The target is a bacterial JAB domain-containing protein, and the binder is a helical minibinder of 93 residues.

Target sequence: MNYLWKQDAIEHAKQCDPEESCGIIGIKNNIKKYYPCKNISNEFKAESFVINPLDWADVEDSVDEIVGIVHSHPQDILEFSESDKYSCKAIDLTFYLVSPKSDKIAVIQPDEIDA

Starting binder: NIIEVFLELFIELIEKRMDGKLIKELLKIVREGLEKIENDGSEPGSKGMSKLIDRIMDEIDEVLDKVKSPRSRRVIERLARLLFVYAVQAKSQ

In silico complex, binder last:
């Protein structure tokens, strides 16, 4: 069950490649699931991801708890940017970074980031 | 710009979840907060910018205390914070 959200996140990243995917990890009835969201930054050729707030709200309504944010890097570099670290600390949620090319997932916690 | 698009979608969301008087009060704080972030001289990611966002969120939380639904309070609070985080990031680009 827990490995399915990783597969879904990787598949979503592949579907969006070469654009960055994003999504939310939520728990409902003790089941962790990946919820794909629209990255509205793609319309503006921005280099970061921005989750569609209506998608975020739909996930909030559907789950008992949000436990993580996922985005992809179409390049083969699994390093969180300074922007990612800032967002992670500010939002206070676990960040996951997916590589659609290598099928790898990296993770950072907000308490791992220096203020 | 992308912050205006996010804000428009945020407004659409809160119109379904709040009373009109509370919406006006909330949006005044949000718009003033976005101006404060834009005009602030602090570096993105600095303690000064984080404190500014926290102060804006304190004002928003006072309005959200009047929202009856706990789920609506939680989602609006989180999305408002996300809006300010994105605004800080957009400023640095």
């Amino acid at each position: 069950m827990n490995y399915l959200w990783k597969q879904d996140a990787i598949e979503h990243a592949k579907q969006c490649d070469p654009e960055e995917s994003c999504g939310i990890i939520g728990i409902k009835n003790n089941i962790k699931k990946y919820y794909p969201c629209k990255n509205i930054s793609n319309e503006f050729k921005a280099e970061s991801f921005v989750i569609n707030p209506l998608d975020w709200a739909d996930v909030e309504d559907s789950v008992d708890e949000i436990v993580g944010i996922v985005h992809s890097h179409p390049q083969d570099i699994l390093e969180f940017s300074e922007s990612d670290k800032y967002s992670c600390k500010a939002i206070d949620l676990t960040f996951y970074l997916v590589s659609p090319k290598s099928d790898k997932i990296a993770v950072i916690q907000p308490d791992e980031i220096d203020a | 710009n992308i912050i205006e698009v996010f804000l428009e979608l945020f407004i659409e969301l809160i119109e379904k979840r709040m009373d009109g008087k509370l919406i006006k009060e909330l949006l005044k704080i949000v718009r003033e907060g976005l101006e404060k972030i834009e005009n602030d001289g602090s570096e993105p990611g600095s303690k000064g910018m984080s404190k500014l966002i926290d102060r804006i969120m304190d004002e928003i939380d006072e309005v959200l205390d009047k929202v009856k639904s706990p789920r609506s309070r939680r989602v609006i609070e989180r999305l408002a914070r996300l809006l300010f985080v994105y605004a800080v990031q957009a400023k640095s680009q």

The site combines a hydrophobic stretch of the target (I40, F44, V50, P53, L54, W56, A57), an acidic edge (E60, D61) and a helix carrying S83, Y86 and S87. Every structure and effect here is computed, and none has been checked by experiment.

The first candidate is F6→Y, in binder helix 1, where the phenylalanine rests against target I40, V50 and P53. Introduced into this binder, it is a predicted improvement for binding. Tyrosine keeps the same partners, so the contacts do not explain the gain. Y6 enters the working design.

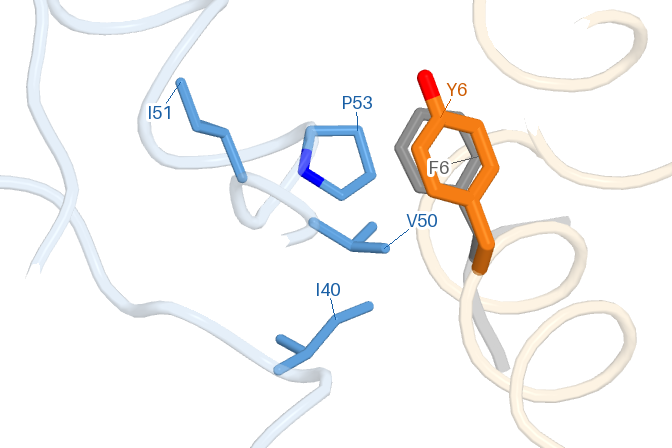
F6→Y beside target I40, V50, I51 and P53, with the old side chain gray, the new one orange and target residues blue. In every panel, a dashed line is a polar contact in that particular model; a bond that most other predictions lack is treated as absent in the text.

Next is N1→W + I2→F. Binder N1 grazes target F44, while I2 sits among I40, S41, F44 and V50. The computed verdict is reduced binding. W1 adds no real contact, and F2 loses I40 and S41, perhaps because a ring fits this corner poorly.

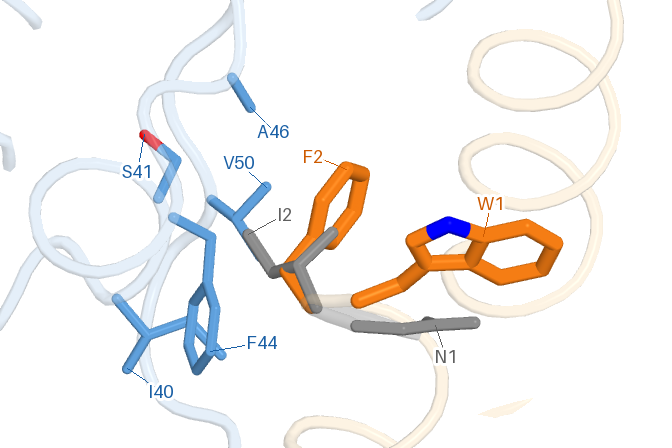
N1→W + I2→F near target I40, S41, F44, A46 and V50.

In I53→L + V75→F, binder I53 of helix 3 skims target Y86, and V75 of helix 4 lies against A57 and E60. Modelled binding gets worse. L53 stays peripheral and F75 keeps valine's partners, but binder Y6, E12 and V85 lose contacts while L13 and R81 gain some. The bulkier ring may be nudging the helices.

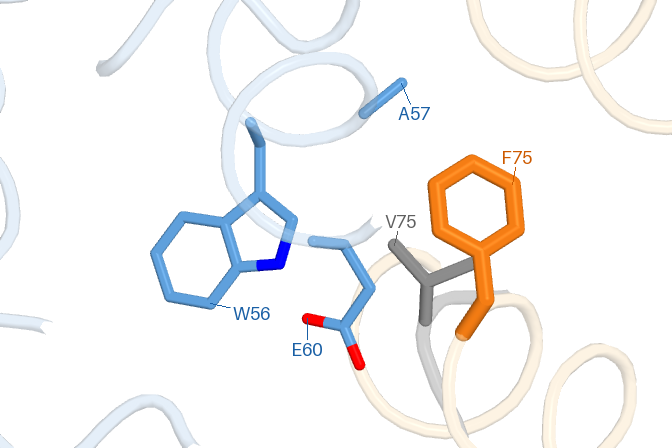
V75→F beside target W56, A57 and E60.

R17→H + R71→N replaces two binder arginines: R17 forms a salt bridge with target D61, and R71 lies along E60 and D61, hydrogen bonding to the E60 backbone. The predicted grip loosens. N71 hydrogen bonds to D61, but H17 finds no lasting partner. Long, positive side chains probably suit this acidic edge better.

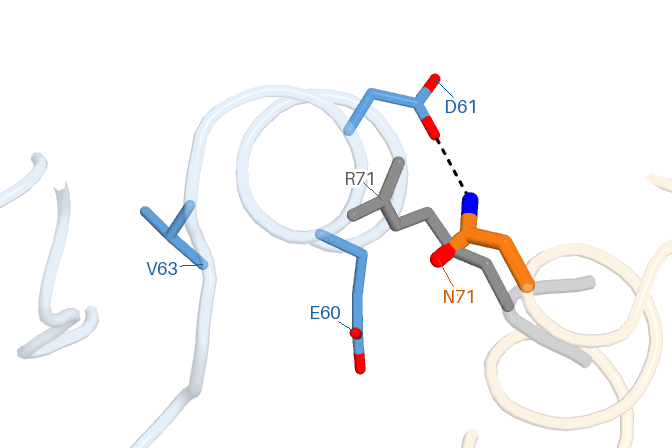
R71→N near target E60, D61 and V63.

With N1→T + L9→A, the binder changes its lightly engaged first residue and a leucine that meets target I40, P53 and L54. This candidate is computed to perform worse than the working design. T1 remains marginal and A9 no longer reaches I40, suggesting that alanine covers too little hydrophobic surface.

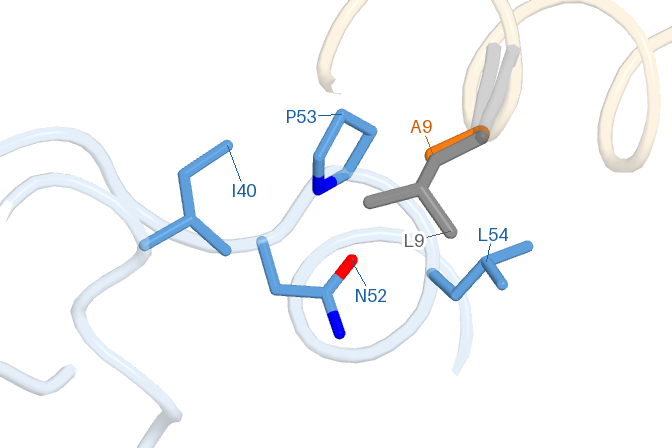
L9→A near target I40, N52, P53 and L54.

Then comes G45→L + Y86→F. Binder loop residue G45 only brushes the target's Y86, and the binder's own Y86 leans on target V50. The predicted effect on binding is favorable. F86 keeps V50, L45 settles against target E82 and Y86, and binder S50 gains backbone and side-chain hydrogen bonds to that tyrosine. The loop plausibly adds a useful foothold, though the replacements are not separated here. Both are carried forward.

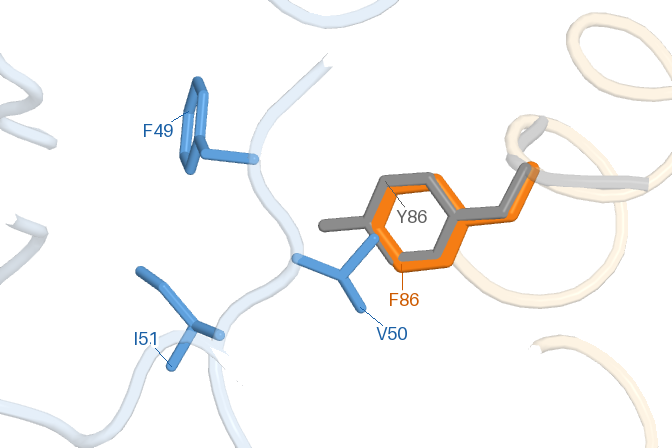
Binder Y86→F beside target F49, V50 and I51.

L45→F + Q93→H alters that leucine, seated on target E82 and Y86, and the binder's last residue, which just reaches E47. The pair is a large predicted setback for binding. F45 trades E82 for S83, H93 makes only glancing contacts, and binder S50 loses its backbone hydrogen bond to target Y86. A rigid ring may disturb the loop's seating.

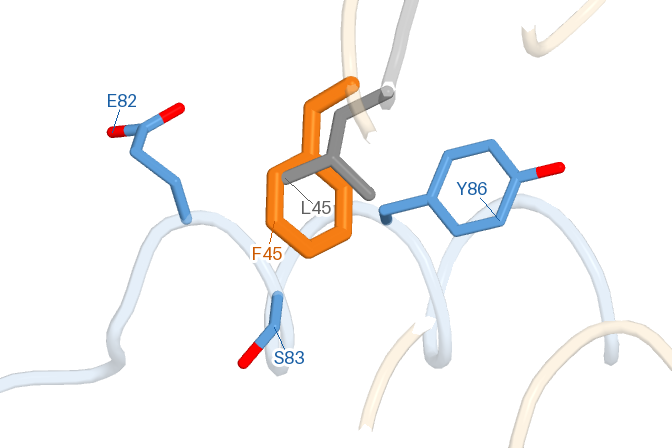
L45→F beside target E82, S83 and Y86.

For I2→L + F10→I, binder I2 starts among target I40, S41, F44 and V50, and F10 at the fringe of P53. The modelled verdict is sharply reduced binding. I10 engages P53, but L2 loses V50 and the binder shifts, pulling L45 off target E82 and Y86. Either replacement could have upset the placement of helix 1.

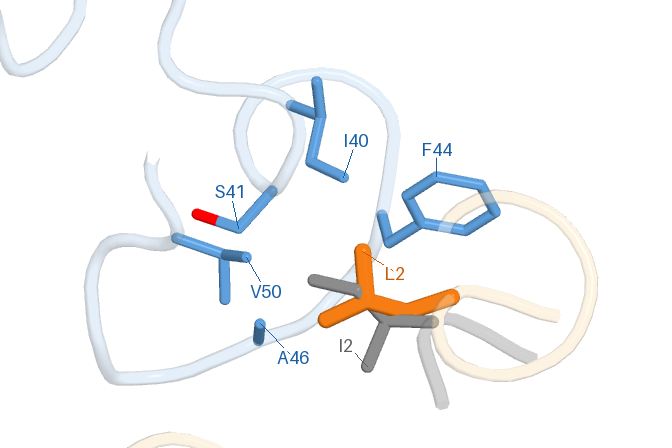
I2→L near target I40, S41, F44, A46 and V50.

L13→Y + R81→S changes binder L13, which touches target A57, and R81, which skims A90. Predicted binding gets much worse. No reliable bound arrangement emerges, so the cause is uncertain; tyrosine may be too large for the space opposite A57.

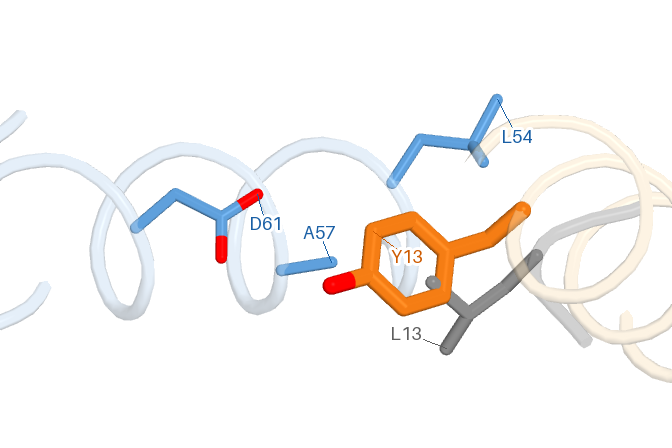
L13→Y near target L54, A57 and D61.

In L9→D + R71→M, binder L9 covers target I40, P53 and L54, while R71 lies along E60 and D61 and hydrogen bonds to the backbone of E60 and V63. The computed grip loosens greatly, and the binder cannot be placed with confidence. Aspartate would bring a charge onto hydrophobic surface and methionine would remove a polar anchor, so both are suspects.

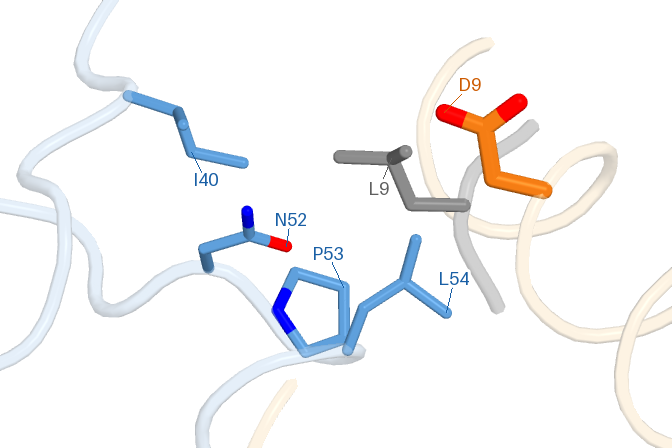
L9→D near target I40, N52, P53 and L54.

Y6→F + L45→G restores two starting residues, where binder Y6 meets target I40, V50 and P53, and L45 meets E82 and Y86. This candidate is predicted to perform far worse than the working design. F6 keeps its partners, but G45 hardly reaches the target, binder S50 loses its hydrogen bonds, and binder K47 leaves target A115. The leucine may hold this region in place, although the lost hydroxyl could also matter.

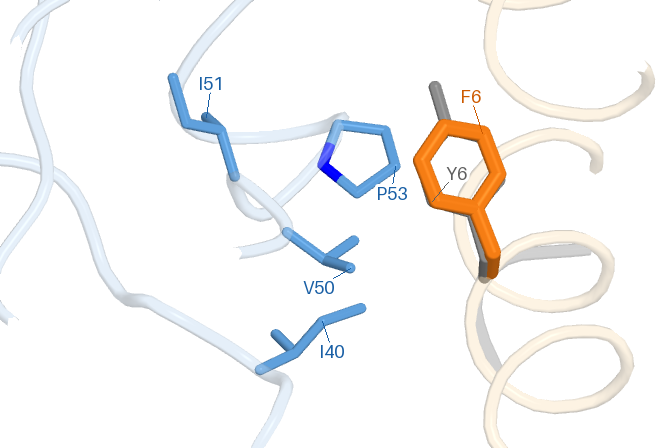
Y6→F beside target I40, V50, I51 and P53.

R74→K + R81→F acts on helix 4, where R74 forms a salt bridge with target E60 and R81 grazes A90. The modelled effect on binding is strongly detrimental. K74 holds no steady contact, F81 finds target W56, and the binder moves, detaching L45 and K47. Keeping the positive charge does not keep the bridge, and the new ring may favor a poorer placement.

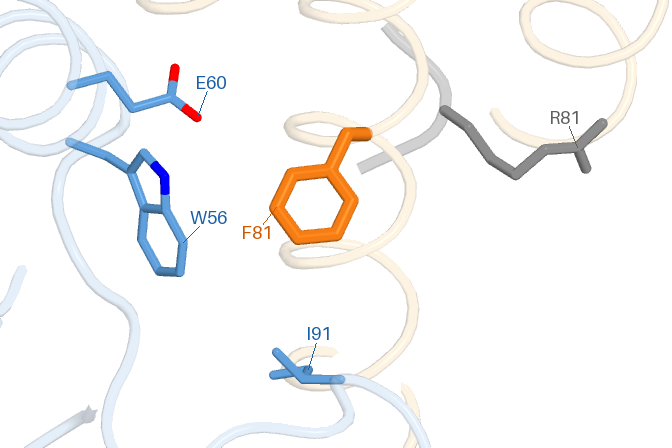
R81→F near target W56, E60 and I91, with the old binder laid onto the new pose.

S50→R replaces the helix 3 serine that hydrogen bonds to target Y86 through backbone and side chain. On its own, it is a major predicted setback for binding. The complex has no dependable arrangement, probably because arginine cannot fit where serine approaches so closely.

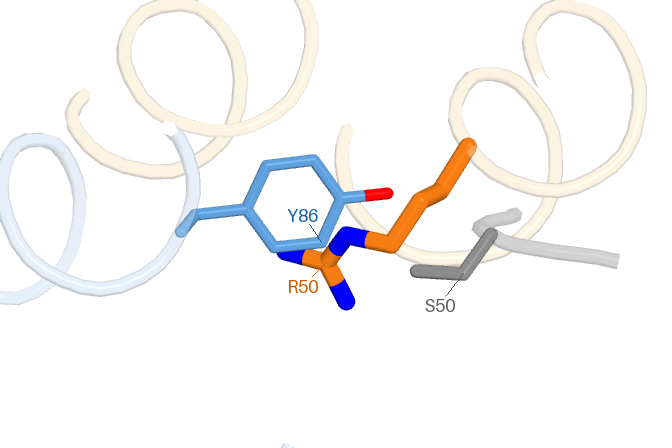
S50→R near target Y86, with the variant laid onto the earlier design's pose.

I2→V + Q89→N shortens two binder side chains. I2 contacts target I40, S41, F44 and V50, and Q89 hydrogen bonds to S87 and the S83 backbone. The predicted verdict is improved binding. V2 gives up only S41, and N89 keeps its bond to S87. Binder L13, L45 and R78 pick up target L54, S83 and W56 respectively, while L9, E12 and R71 shed some contact. Shorter side chains may let the helices settle better, and both join the working design.

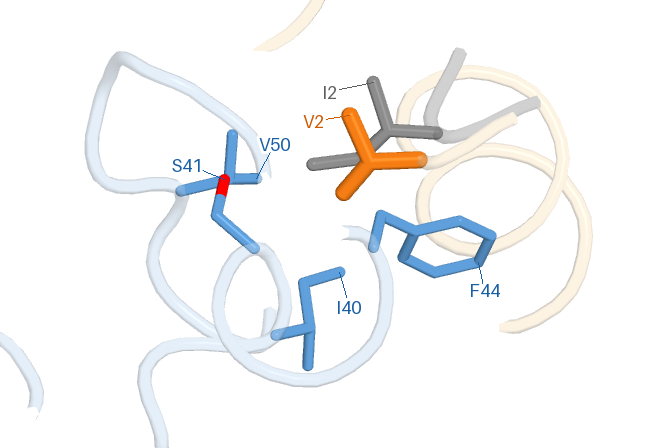
I2→V beside target I40, S41, F44 and V50.

F86→S removes the binder ring lying against target V50 and I51. Computed binding stays about where it was. Serine only brushes V50, and binder V85 trades target I91 for Y86. The ring seems to contribute less than its contacts suggest. The working design retains F86.

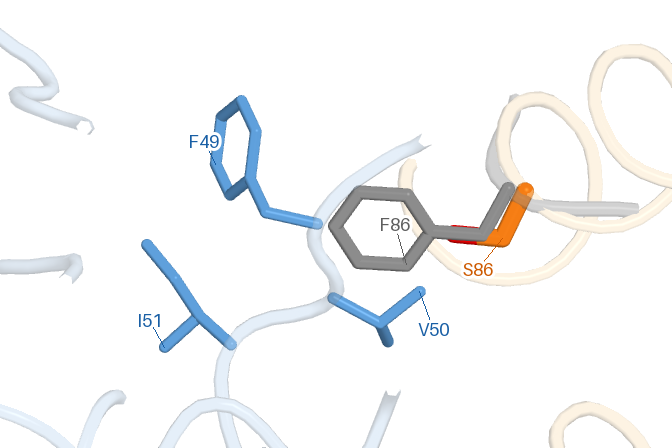
F86→S beside target F49, V50 and I51.

F10→M changes a helix 1 residue with only slight contact to target P53. The predicted grip loosens drastically, leaving no trustworthy bound position. The interface contacts do not explain this; F10 may support the binder's own fold, which would also fit the earlier candidate containing I10.

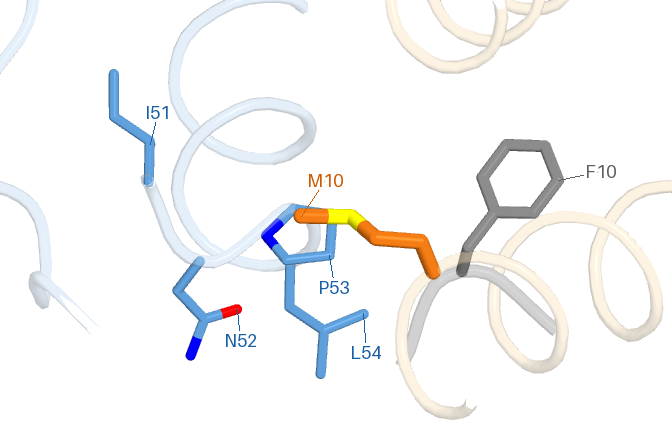
F10→M near target I51, N52, P53 and L54, with the variant laid onto the earlier design's pose.

In L45→Y + N89→W, binder L45 rests on target E82, S83 and Y86, and N89 hydrogen bonds to S87. The modelled candidate performs far worse than the working design. Neither new ring holds a steady contact, and binder V2 and Y6 both lose target I40. The aromatics are probably too bulky to seat against this target helix.

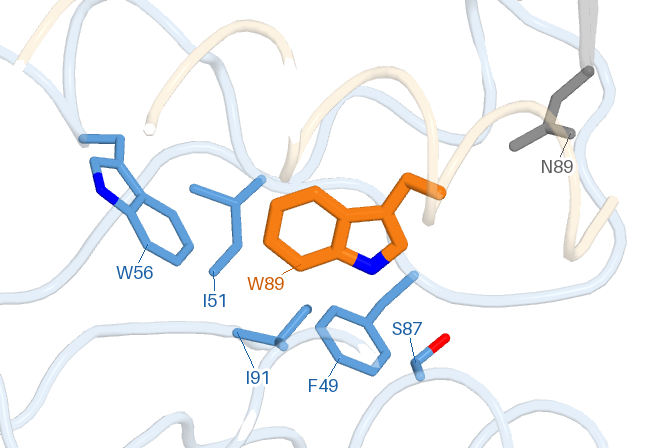
N89→W near target F49, I51, W56, S87 and I91, with the old binder laid onto the new pose.

The best design overall carries I2→V + F6→Y + G45→L + Y86→F + Q89→N. Its interface is modelled with confidence, and it is predicted to bind far better than the start.

Final binder: NVIEVYLELFIELIEKRMDGKLIKELLKIVREGLEKIENDGSEPLSKGMSKLIDRIMDEIDEVLDKVKSPRSRRVIERLARLLFVFAVNAKSQ

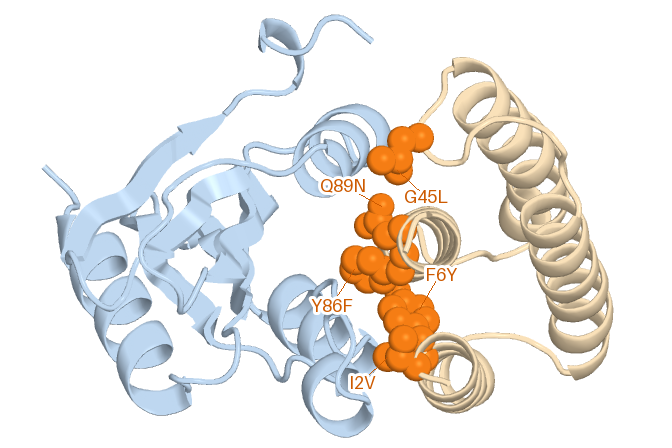
The final complex, with the target pale blue, the binder pale orange and side chains that differ from the start as orange spheres.

On the target's hydrophobic stretch, the predictions favor close-fitting binder side chains: valine at 2, tyrosine at 6, leucine at 9 and 13, and valine at 75, with L79 and L82 covering target W56. At the acidic E60 and D61, they favor keeping arginines at binder 17, 71, 74 and 78. Around the target's Y86 and S87, they favor leucine at binder 45, a small hydrogen-bonding serine at 50 and asparagine at 89. Binder F10 appears worth keeping despite its slight contact, while binder 86 tolerates either phenylalanine or serine.

The predictions most clearly disfavor arginine at binder 50 and methionine at 10. With less certainty, because these replacements came in pairs, they also disfavor rings at 2, 13, 45, 75, 81 and 89, glycine at 45, alanine or aspartate at 9, and substitutes for the arginines facing the acidic edge.